The target is an HTH cro/C1-type domain-containing protein: MKTKVKELRTEVKMTQQQLADLVYVSSRTIISIEKGQYSPSLMLAYRMAQVFGVTVEDLCCLKENKELEDRQYEDL

The starting binder is an antibody Fv: VH: EVQLVESGGGLVQPGRSLRLSCTASGFNFTEHLMDWVRQAPGKGLEWVAEIAIPESDVHTEYAESVKGRFTISRDDSKSIVYLQMNSLRTEDTALYYCTRVLGEIEGDRDFDWMDVWGKGTTVTVSS VL: DIQMTQSPSSVSASVGDRVTITCRASQSISSNLNWYQQKPGKAPKLLIYKASTLQSGVPSRFSGSGSGTDFTLTISSLQPEDFASYFCQQEDRIPLTFGGGTKVEME

Predicted starting complex, target first:
Amino acid sequence: MKTKVKELRTEVKMTQQQLADLVYVSSRTIISIEKGQYSPSLMLAYRMAQVFGVTVEDLCCLKENKELEDRQYEDL
Amino acid sequence: EVQLVESGGGLVQPGRSLRLSCTASGFNFTEHLMDWVRQAPGKGLEWVAEIAIPESDVHTEYAESVKGRFTISRDDSKSIVYLQMNSLRTEDTALYYCTRVLGEIEGDRDFDWMDVWGKGTTVTVSS
Amino acid sequence: DIQMTQSPSSVSASVGDRVTITCRASQSISSNLNWYQQKPGKAPKLLIYKASTLQSGVPSRFSGSGSGTDFTLTISSLQPEDFASYFCQQEDRIPLTFGGGTKVEME
Repeated sequence: MKTKVKELRTEVKMTQQQLADLVYVSSRTIISIEKGQYSPSLMLAYRMAQVFGVTVEDLCCLKENKELEDRQYEDL
Repeated sequence: EVQLVESGGGLVQPGRSLRLSCTASGFNFTEHLMDWVRQAPGKGLEWVAEIAIPESDVHTEYAESVKGRFTISRDDSKSIVYLQMNSLRTEDTALYYCTRVLGEIEGDRDFDWMDVWGKGTTVTVSS
Repeated sequence: DIQMTQSPSSVSASVGDRVTITCRASQSISSNLNWYQQKPGKAPKLLIYKASTLQSGVPSRFSGSGSGTDFTLTISSLQPEDFASYFCQQEDRIPLTFGGGTKVEME
């Protein structure tokens, strides 16, 4: 899952550990989300969105991710 | 085949240095945390050090007993983990294991385990 | 630091016995607990991770249970190859810590 977590975090010069502390996860969870290897739960996504002052839709690139996923179904 | 092969152990006098190497093969090395764990003769297991993946803000962690004396590092181009051991003491005498850490995230919680161990390399610190 | 207290330190048992090993954490570690087996002269081998999940290739006679502070490894029917030392290990927080070990030996 593509997200803007890394971009938004680095824009405000926040460390992975600082973000992790604010949203009650480990820094490794933050790294895995940034690498696209882990999709956050809805509540984790909401907590991170609040930290950056954005919506979950923007943070998690939901429009783009949905369009990419929907392309699989269009080949039917 | 996933393999970890340690080398660089030996007999040294207190106050001297050694560098251990762990050569990894059969997996994507840069995606894994790597640890050193030691076992004194006839004793239990003691965690020594961990090195994170390159993207991590926090790169290395150490047991208090070795902090300031030991340095863990990695060469991702060669798939090698090192343990530089300075100011060695007799209590550092042990069999040193290299471990691969495998993990997953479930419900936003981290779980990690040492799923692959090398055979170890022996370090003896004696006058 | 989280202390891991493992008991018993040794147990004498016969083939076919049910063996129970316990591990207690000094603070809650949720399910961040692993179990390792070590035979003499060999490296440790992972048995169980996340308190109760069996590693691939590990016989089903091994099981793990517990959450929080109290954890149990059970061997339902001891086999000759199960005579070994067993270690619990917490990974909830640094420093990673192991229990003192339990030696399972032939009676």

H: and L: mark the heavy and light chains, numbered sequentially rather than by an antibody scheme; unprefixed residues belong to the target. Every structure here is modeled, and every verdict on binding is a prediction from that model rather than a measurement.

The site spans target helices and adjoining loops. In CDR-H3, H:Asp110 and H:Asp112 form salt bridges with Arg28, while H:Ile105 and H:Asp108 lie against Tyr38. CDR-H2 meets Gln16, Ile31 and Lys35, and CDR-H1 reaches Arg28, Lys35 and Gln37. Each step mutates the template, meaning the best design so far.

The first step is H:Gly107→Pro, at a CDR-H3 glycine that only grazes Tyr38. The mutation appears to impair predicted binding and is dropped. No reliable pose emerges, but proline may restrict a backbone shape the loop needs.

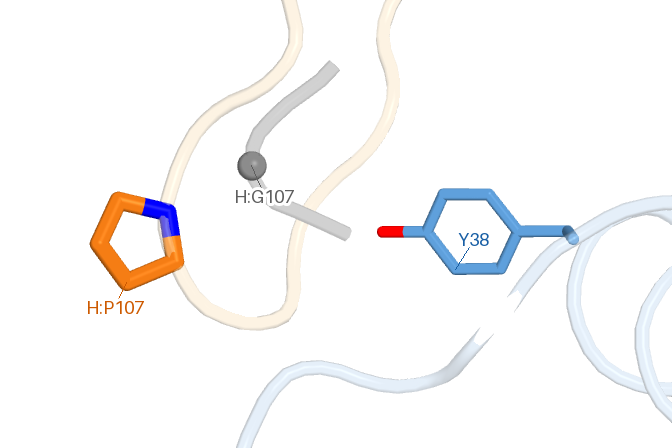
H:Gly107→Pro beside Tyr38, with the old residue gray, the new one orange and the target blue. Throughout, dashed lines are the polar contacts of just the one model drawn; a bond that most other predictions lack is treated as absent in the text.

Next, H:Ile105→Arg replaces a side chain resting against Thr29 and Tyr38. Binding is predicted to be looser, so the template stands. The new contacts are uncertain; a long, charged side chain plausibly substitutes poorly for compact hydrophobic packing.

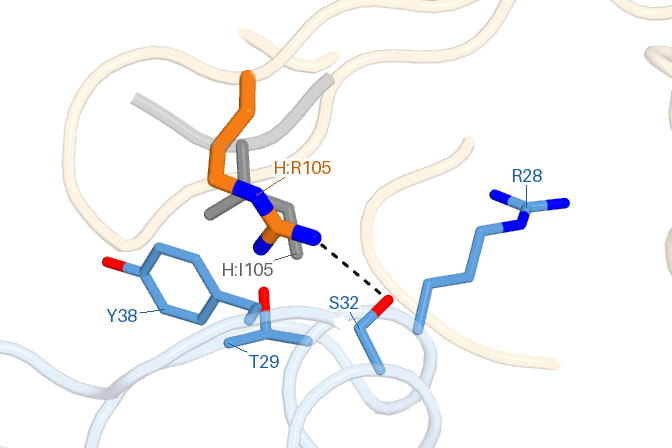
H:Ile105→Arg with Arg28, Thr29, Ser32 and Tyr38.

H:Leu33→Phe, H:Gly107→Asn and H:Asp112→Val come together. The CDR-H1 leucine touches Arg28, the glycine skims Tyr38, and the aspartate both packs and pairs with Arg28. Against the template, the prediction is far better, and this variant becomes the new template. Phenylalanine and valine both lie against Arg28, while asparagine remains peripheral. Improved packing around the arginine may outweigh the lost salt bridge and a lost H:Asp110 hydrogen bond to Thr29, though no single mutation can take the credit.

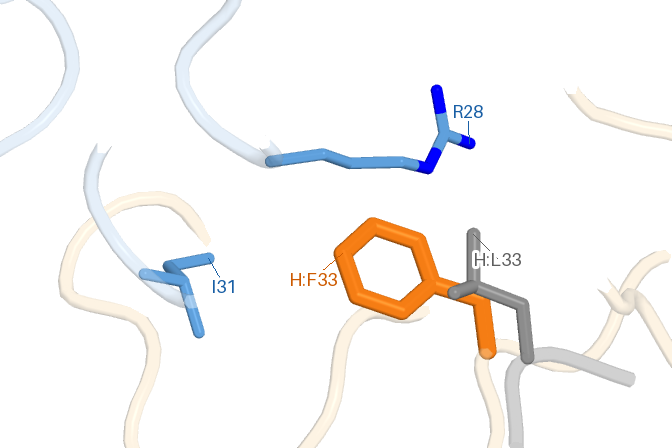
H:Leu33→Phe with Arg28 and Ile31.

H:Glu31→Asp and H:Ile105→Leu alter a CDR-H1 salt bridge partner of Lys35 and the residue against Thr29 and Tyr38. The variant shows poorer predicted binding and is set aside. Both replacements keep those contacts, but H:Glu50 loses a salt bridge to Arg28. Even conservative changes may shift distant interactions.

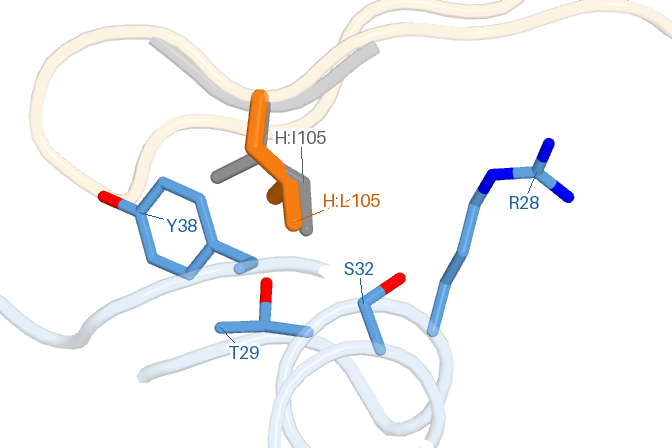
H:Ile105→Leu with Arg28, Thr29, Ser32 and Tyr38.

The next step combines H:Glu50→Lys, H:Asp57→Pro and H:Asp110→Pro. In CDR-H2, H:Glu50 pairs with Arg28, and H:Asp57 pairs with Arg9 and hydrogen-bonds to Gln16. H:Asp110 engages Ser26 and Arg28. Together the mutations appear to impair modeled binding severely and are discarded. No dependable pose results, but removing both acidic partners of Arg28 while adding a positive charge nearby is a likely cause.

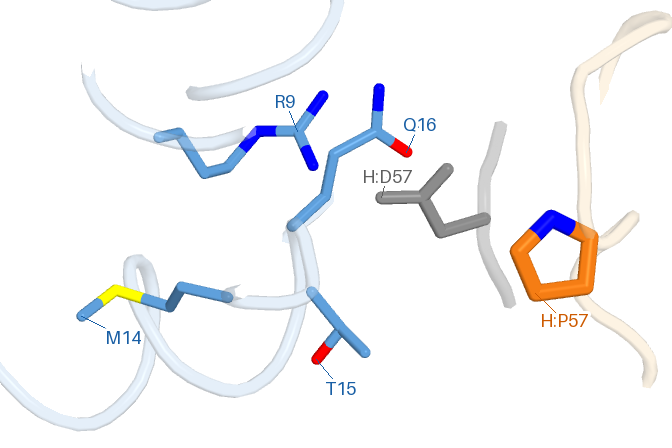
H:Asp57→Pro, laid onto the earlier design's pose, with Arg9, Met14, Thr15 and Gln16.

H:Asp57→Asn alone neutralizes the residue contacting Arg9 and Gln16. The prediction flags it as probably looser than the template, which stays. Asparagine holds no stable contact, and H:Glu55 loses its backbone hydrogen bond to Gln16 and its packing against Lys35, although H:His59 gains contact with Gln17. The charge may help position CDR-H2 in this template.

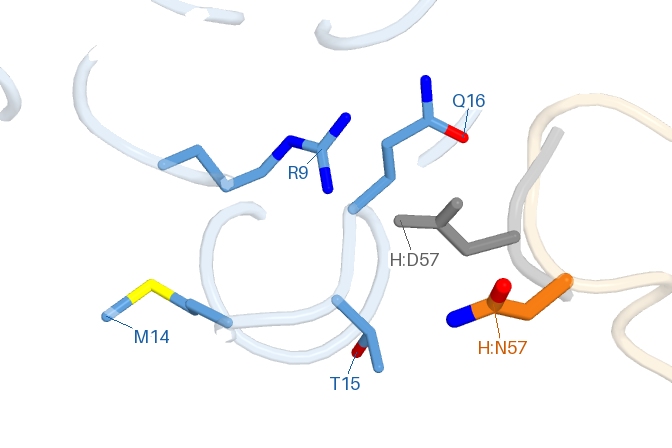
H:Asp57→Asn with Arg9, Met14, Thr15 and Gln16.

H:Val58→Asn, H:Ile105→Phe and H:Asp108→Leu follow. The CDR-H2 valine has no lasting target contact, and the isoleucine meets Thr29 and Tyr38. The aspartate hydrogen-bonds to Tyr38 and Ser41 and touches Leu44. The computed result is far worse, with no trustworthy pose, and the template is kept. Leucine cannot make the aspartate's side-chain hydrogen bonds, and phenylalanine may be too bulky, but their effects cannot be separated.

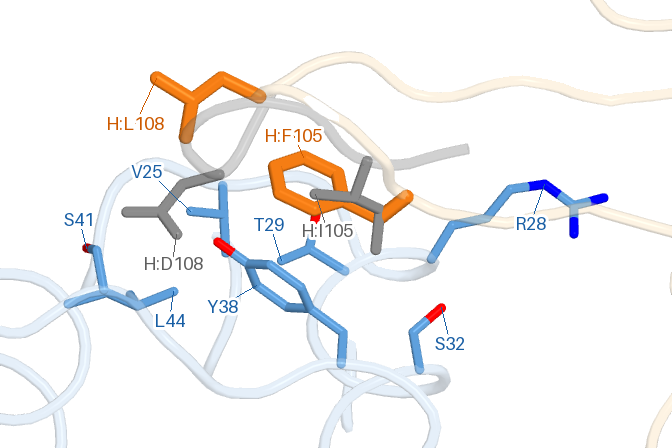
H:Asp108→Leu and H:Ile105→Phe with target residues including Thr29, Tyr38, Ser41 and Leu44.

H:Asn107→Gly restores glycine where asparagine brushes Tyr38. The variant shows essentially unchanged predicted binding, so asparagine stays. Glycine makes equally little contact, and the H:Glu50 salt bridge to Arg28 disappears without evident cost. The earlier gain therefore probably comes from H:Phe33, H:Val112 or both.

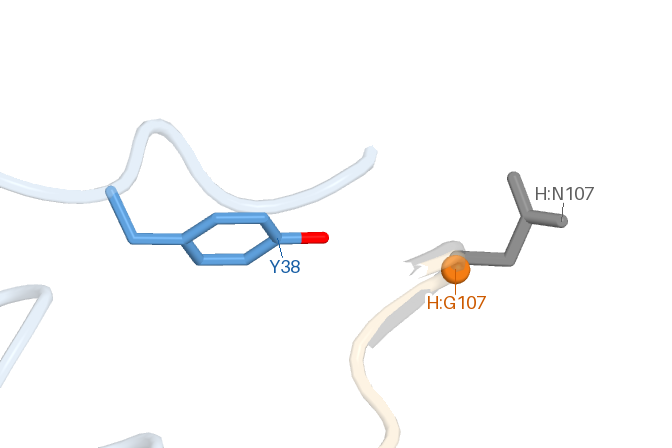
H:Asn107→Gly beside Tyr38.

H:Asp57→Ser and H:Asn107→Met change the partner of Arg9 and Gln16 along with that marginal neighbor of Tyr38. The pair appears to weaken predicted binding greatly and is dropped. Serine makes no steady contact, and methionine scarcely reaches Tyr38. H:His59 gains packing and a hydrogen bond with Gln17, while H:Glu50 loses its bridge to Arg28. As with H:Asp57→Asn, removing the acid may unsettle CDR-H2, though methionine could contribute.

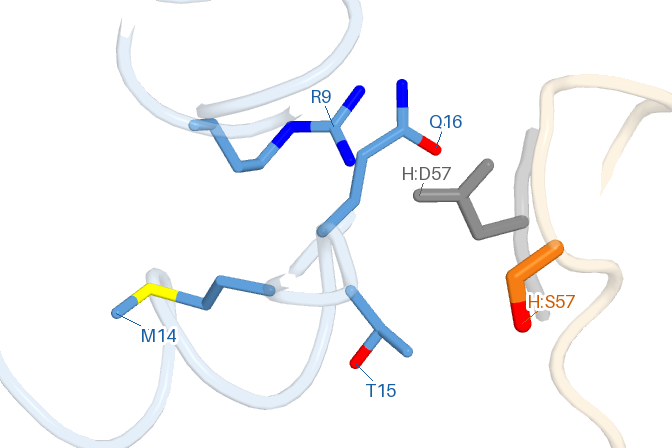
H:Asp57→Ser with Arg9, Met14, Thr15 and Gln16.

H:Glu50→Tyr, H:Asp108→Phe and H:Asp110→Gln replace both acids paired with Arg28 and the one bonded to Tyr38 and Ser41. Binding is expected to be far looser, leaving the template in place. The model cannot confidently seat this variant, perhaps because two polar anchoring regions are disrupted at once.

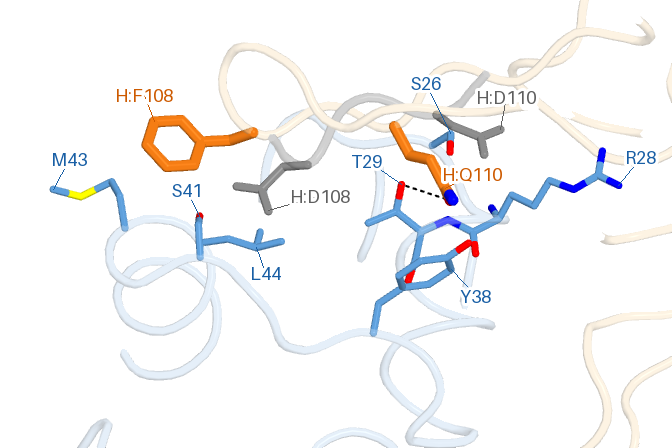
H:Asp108→Phe and H:Asp110→Gln with target residues including Ser26, Arg28, Tyr38 and Ser41.

H:Glu50→Gln and H:Asp108→Tyr change one partner of Arg28 and, again, the partner of Tyr38 and Ser41. Relative to the template, the prediction is far worse, and neither is kept. The pose is unresolved, but lost charge and added bulk are both plausible causes.

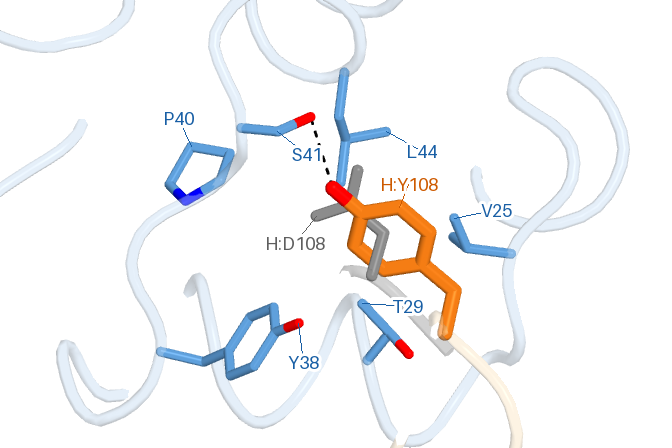
H:Asp108→Tyr with target residues including Thr29, Tyr38, Ser41 and Leu44.

H:Glu55→Asp shortens a CDR-H2 residue that pairs with Lys35 and bonds through its backbone to Gln16. It comes with H:Gly103→Met, at a CDR-H3 position without steady target contact. This variant shows better predicted binding and becomes the template. Methionine settles against Arg28. Aspartate forms a salt bridge with Lys6, hydrogen-bonds to Gln16 and still touches Lys35, though it sits near the like-charged Glu34. H:Pro54 gains a backbone hydrogen bond to Lys35 and H:His59 bonds to Ser27, while H:Asp57 lets go of Gln16. The gain may reflect extra packing, rearranged CDR-H2 contacts or both.

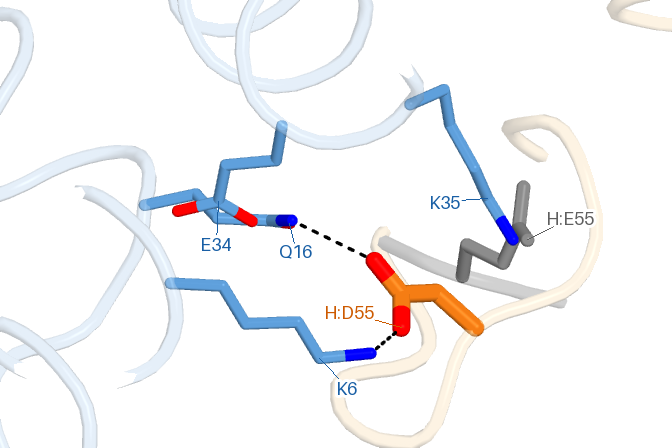
H:Glu55→Asp with Lys6, Gln16, Glu34 and Lys35.

H:Asp108→Tyr now comes alone, replacing a residue that hydrogen-bonds to Thr29, Tyr38 and Ser41 and touches Leu44. It appears to impair computed binding sharply, so aspartate stays. No convincing pose is found. This mutation suffices for a large loss, suggesting that the spot needs a small hydrogen-bond acceptor, consistent with the leucine and phenylalanine variants.

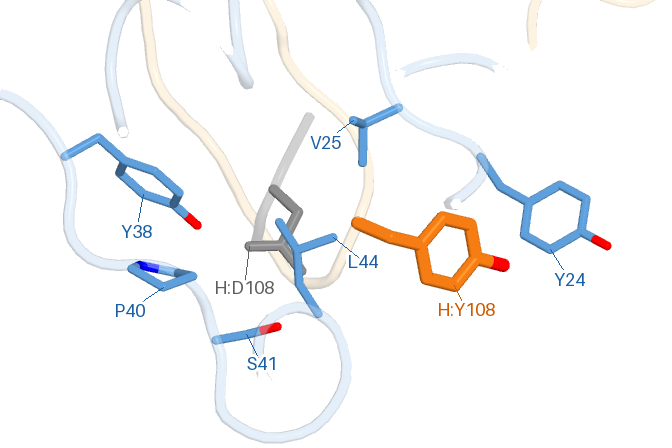
H:Asp108→Tyr with target residues including Tyr24, Tyr38, Ser41 and Leu44.

H:Ser56→Gln lengthens a CDR-H2 residue in faint contact with Lys6. The variant is predicted to bind more tightly and becomes the template. Glutamine has no persistent target contact, and H:Asp57 loses its salt bridge to Arg9, so the contacts do not explain the gain.

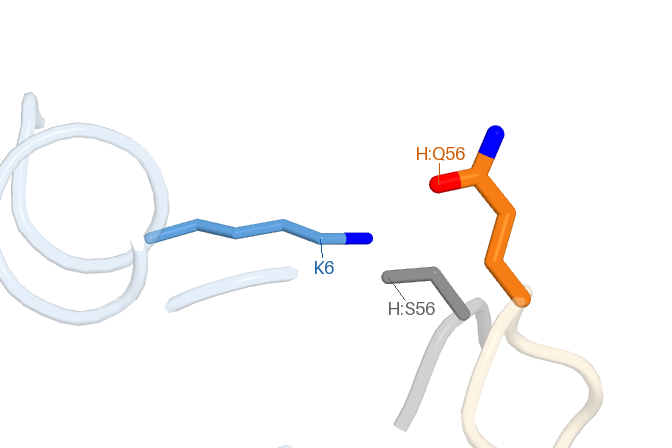
H:Ser56→Gln beside Lys6.

H:Ile105→Asp puts an acid where isoleucine leans on Tyr38. Against the template, predicted binding is far worse, and isoleucine stays. The pose is uncertain, but as with arginine, a charged group probably suits this packing role poorly.

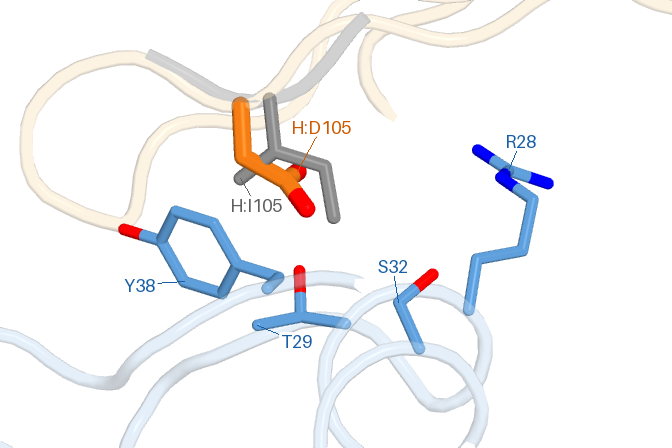
H:Ile105→Asp with Arg28, Thr29, Ser32 and Tyr38.

The best design in the series, predicted to bind far better than the start, is: VH: EVQLVESGGGLVQPGRSLRLSCTASGFNFTEHFMDWVRQAPGKGLEWVAEIAIPDQDVHTEYAESVKGRFTISRDDSKSIVYLQMNSLRTEDTALYYCTRVLMEIENDRDFVWMDVWGKGTTVTVSS VL: DIQMTQSPSSVSASVGDRVTITCRASQSISSNLNWYQQKPGKAPKLLIYKASTLQSGVPSRFSGSGSGTDFTLTISSLQPEDFASYFCQQEDRIPLTFGGGTKVEME

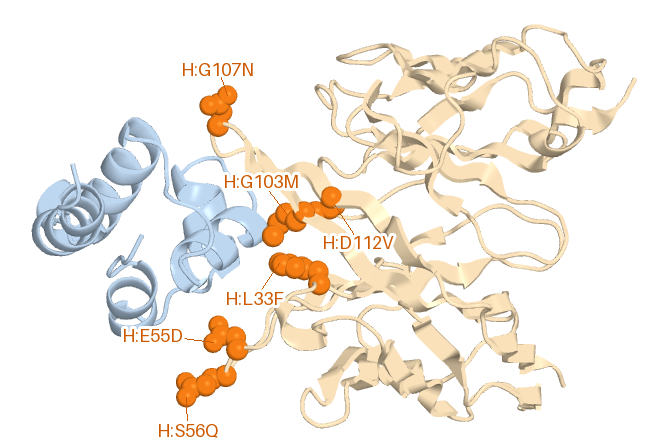
The whole final complex, with the target pale blue, the binder pale orange and side chains that differ from the start as orange spheres.

This design carries H:Leu33→Phe, H:Glu55→Asp, H:Ser56→Gln, H:Gly103→Met, H:Gly107→Asn and H:Asp112→Val, and its heavy chain forms a confidently modeled interface.

The predictions favor surrounding Arg28 with both hydrophobic and acidic side chains: H:Phe33, H:Met103 and H:Val112 supply packing, while H:Glu50 and H:Asp110 supply salt bridges. Near Tyr38 and Ser41, where single mutations give the clearest evidence, they favor the compact hydrophobic H:Ile105 and the small, hydrogen-bonding H:Asp108. CDR-H2 completes the site, with nonpolar H:Ile53 against Ile31 and Lys35, acidic H:Asp55 paired with Lys6, and polar H:His59 bonded to Ser27.

The predictions disfavor charge at H:105, bulky replacements at H:108, and proline at H:107, where glycine and asparagine serve about equally. They also argue for caution in removing both acids beside Arg28, tested only alongside other mutations, or in replacing H:Asp57, which matters in an earlier template even though its contacts later fade.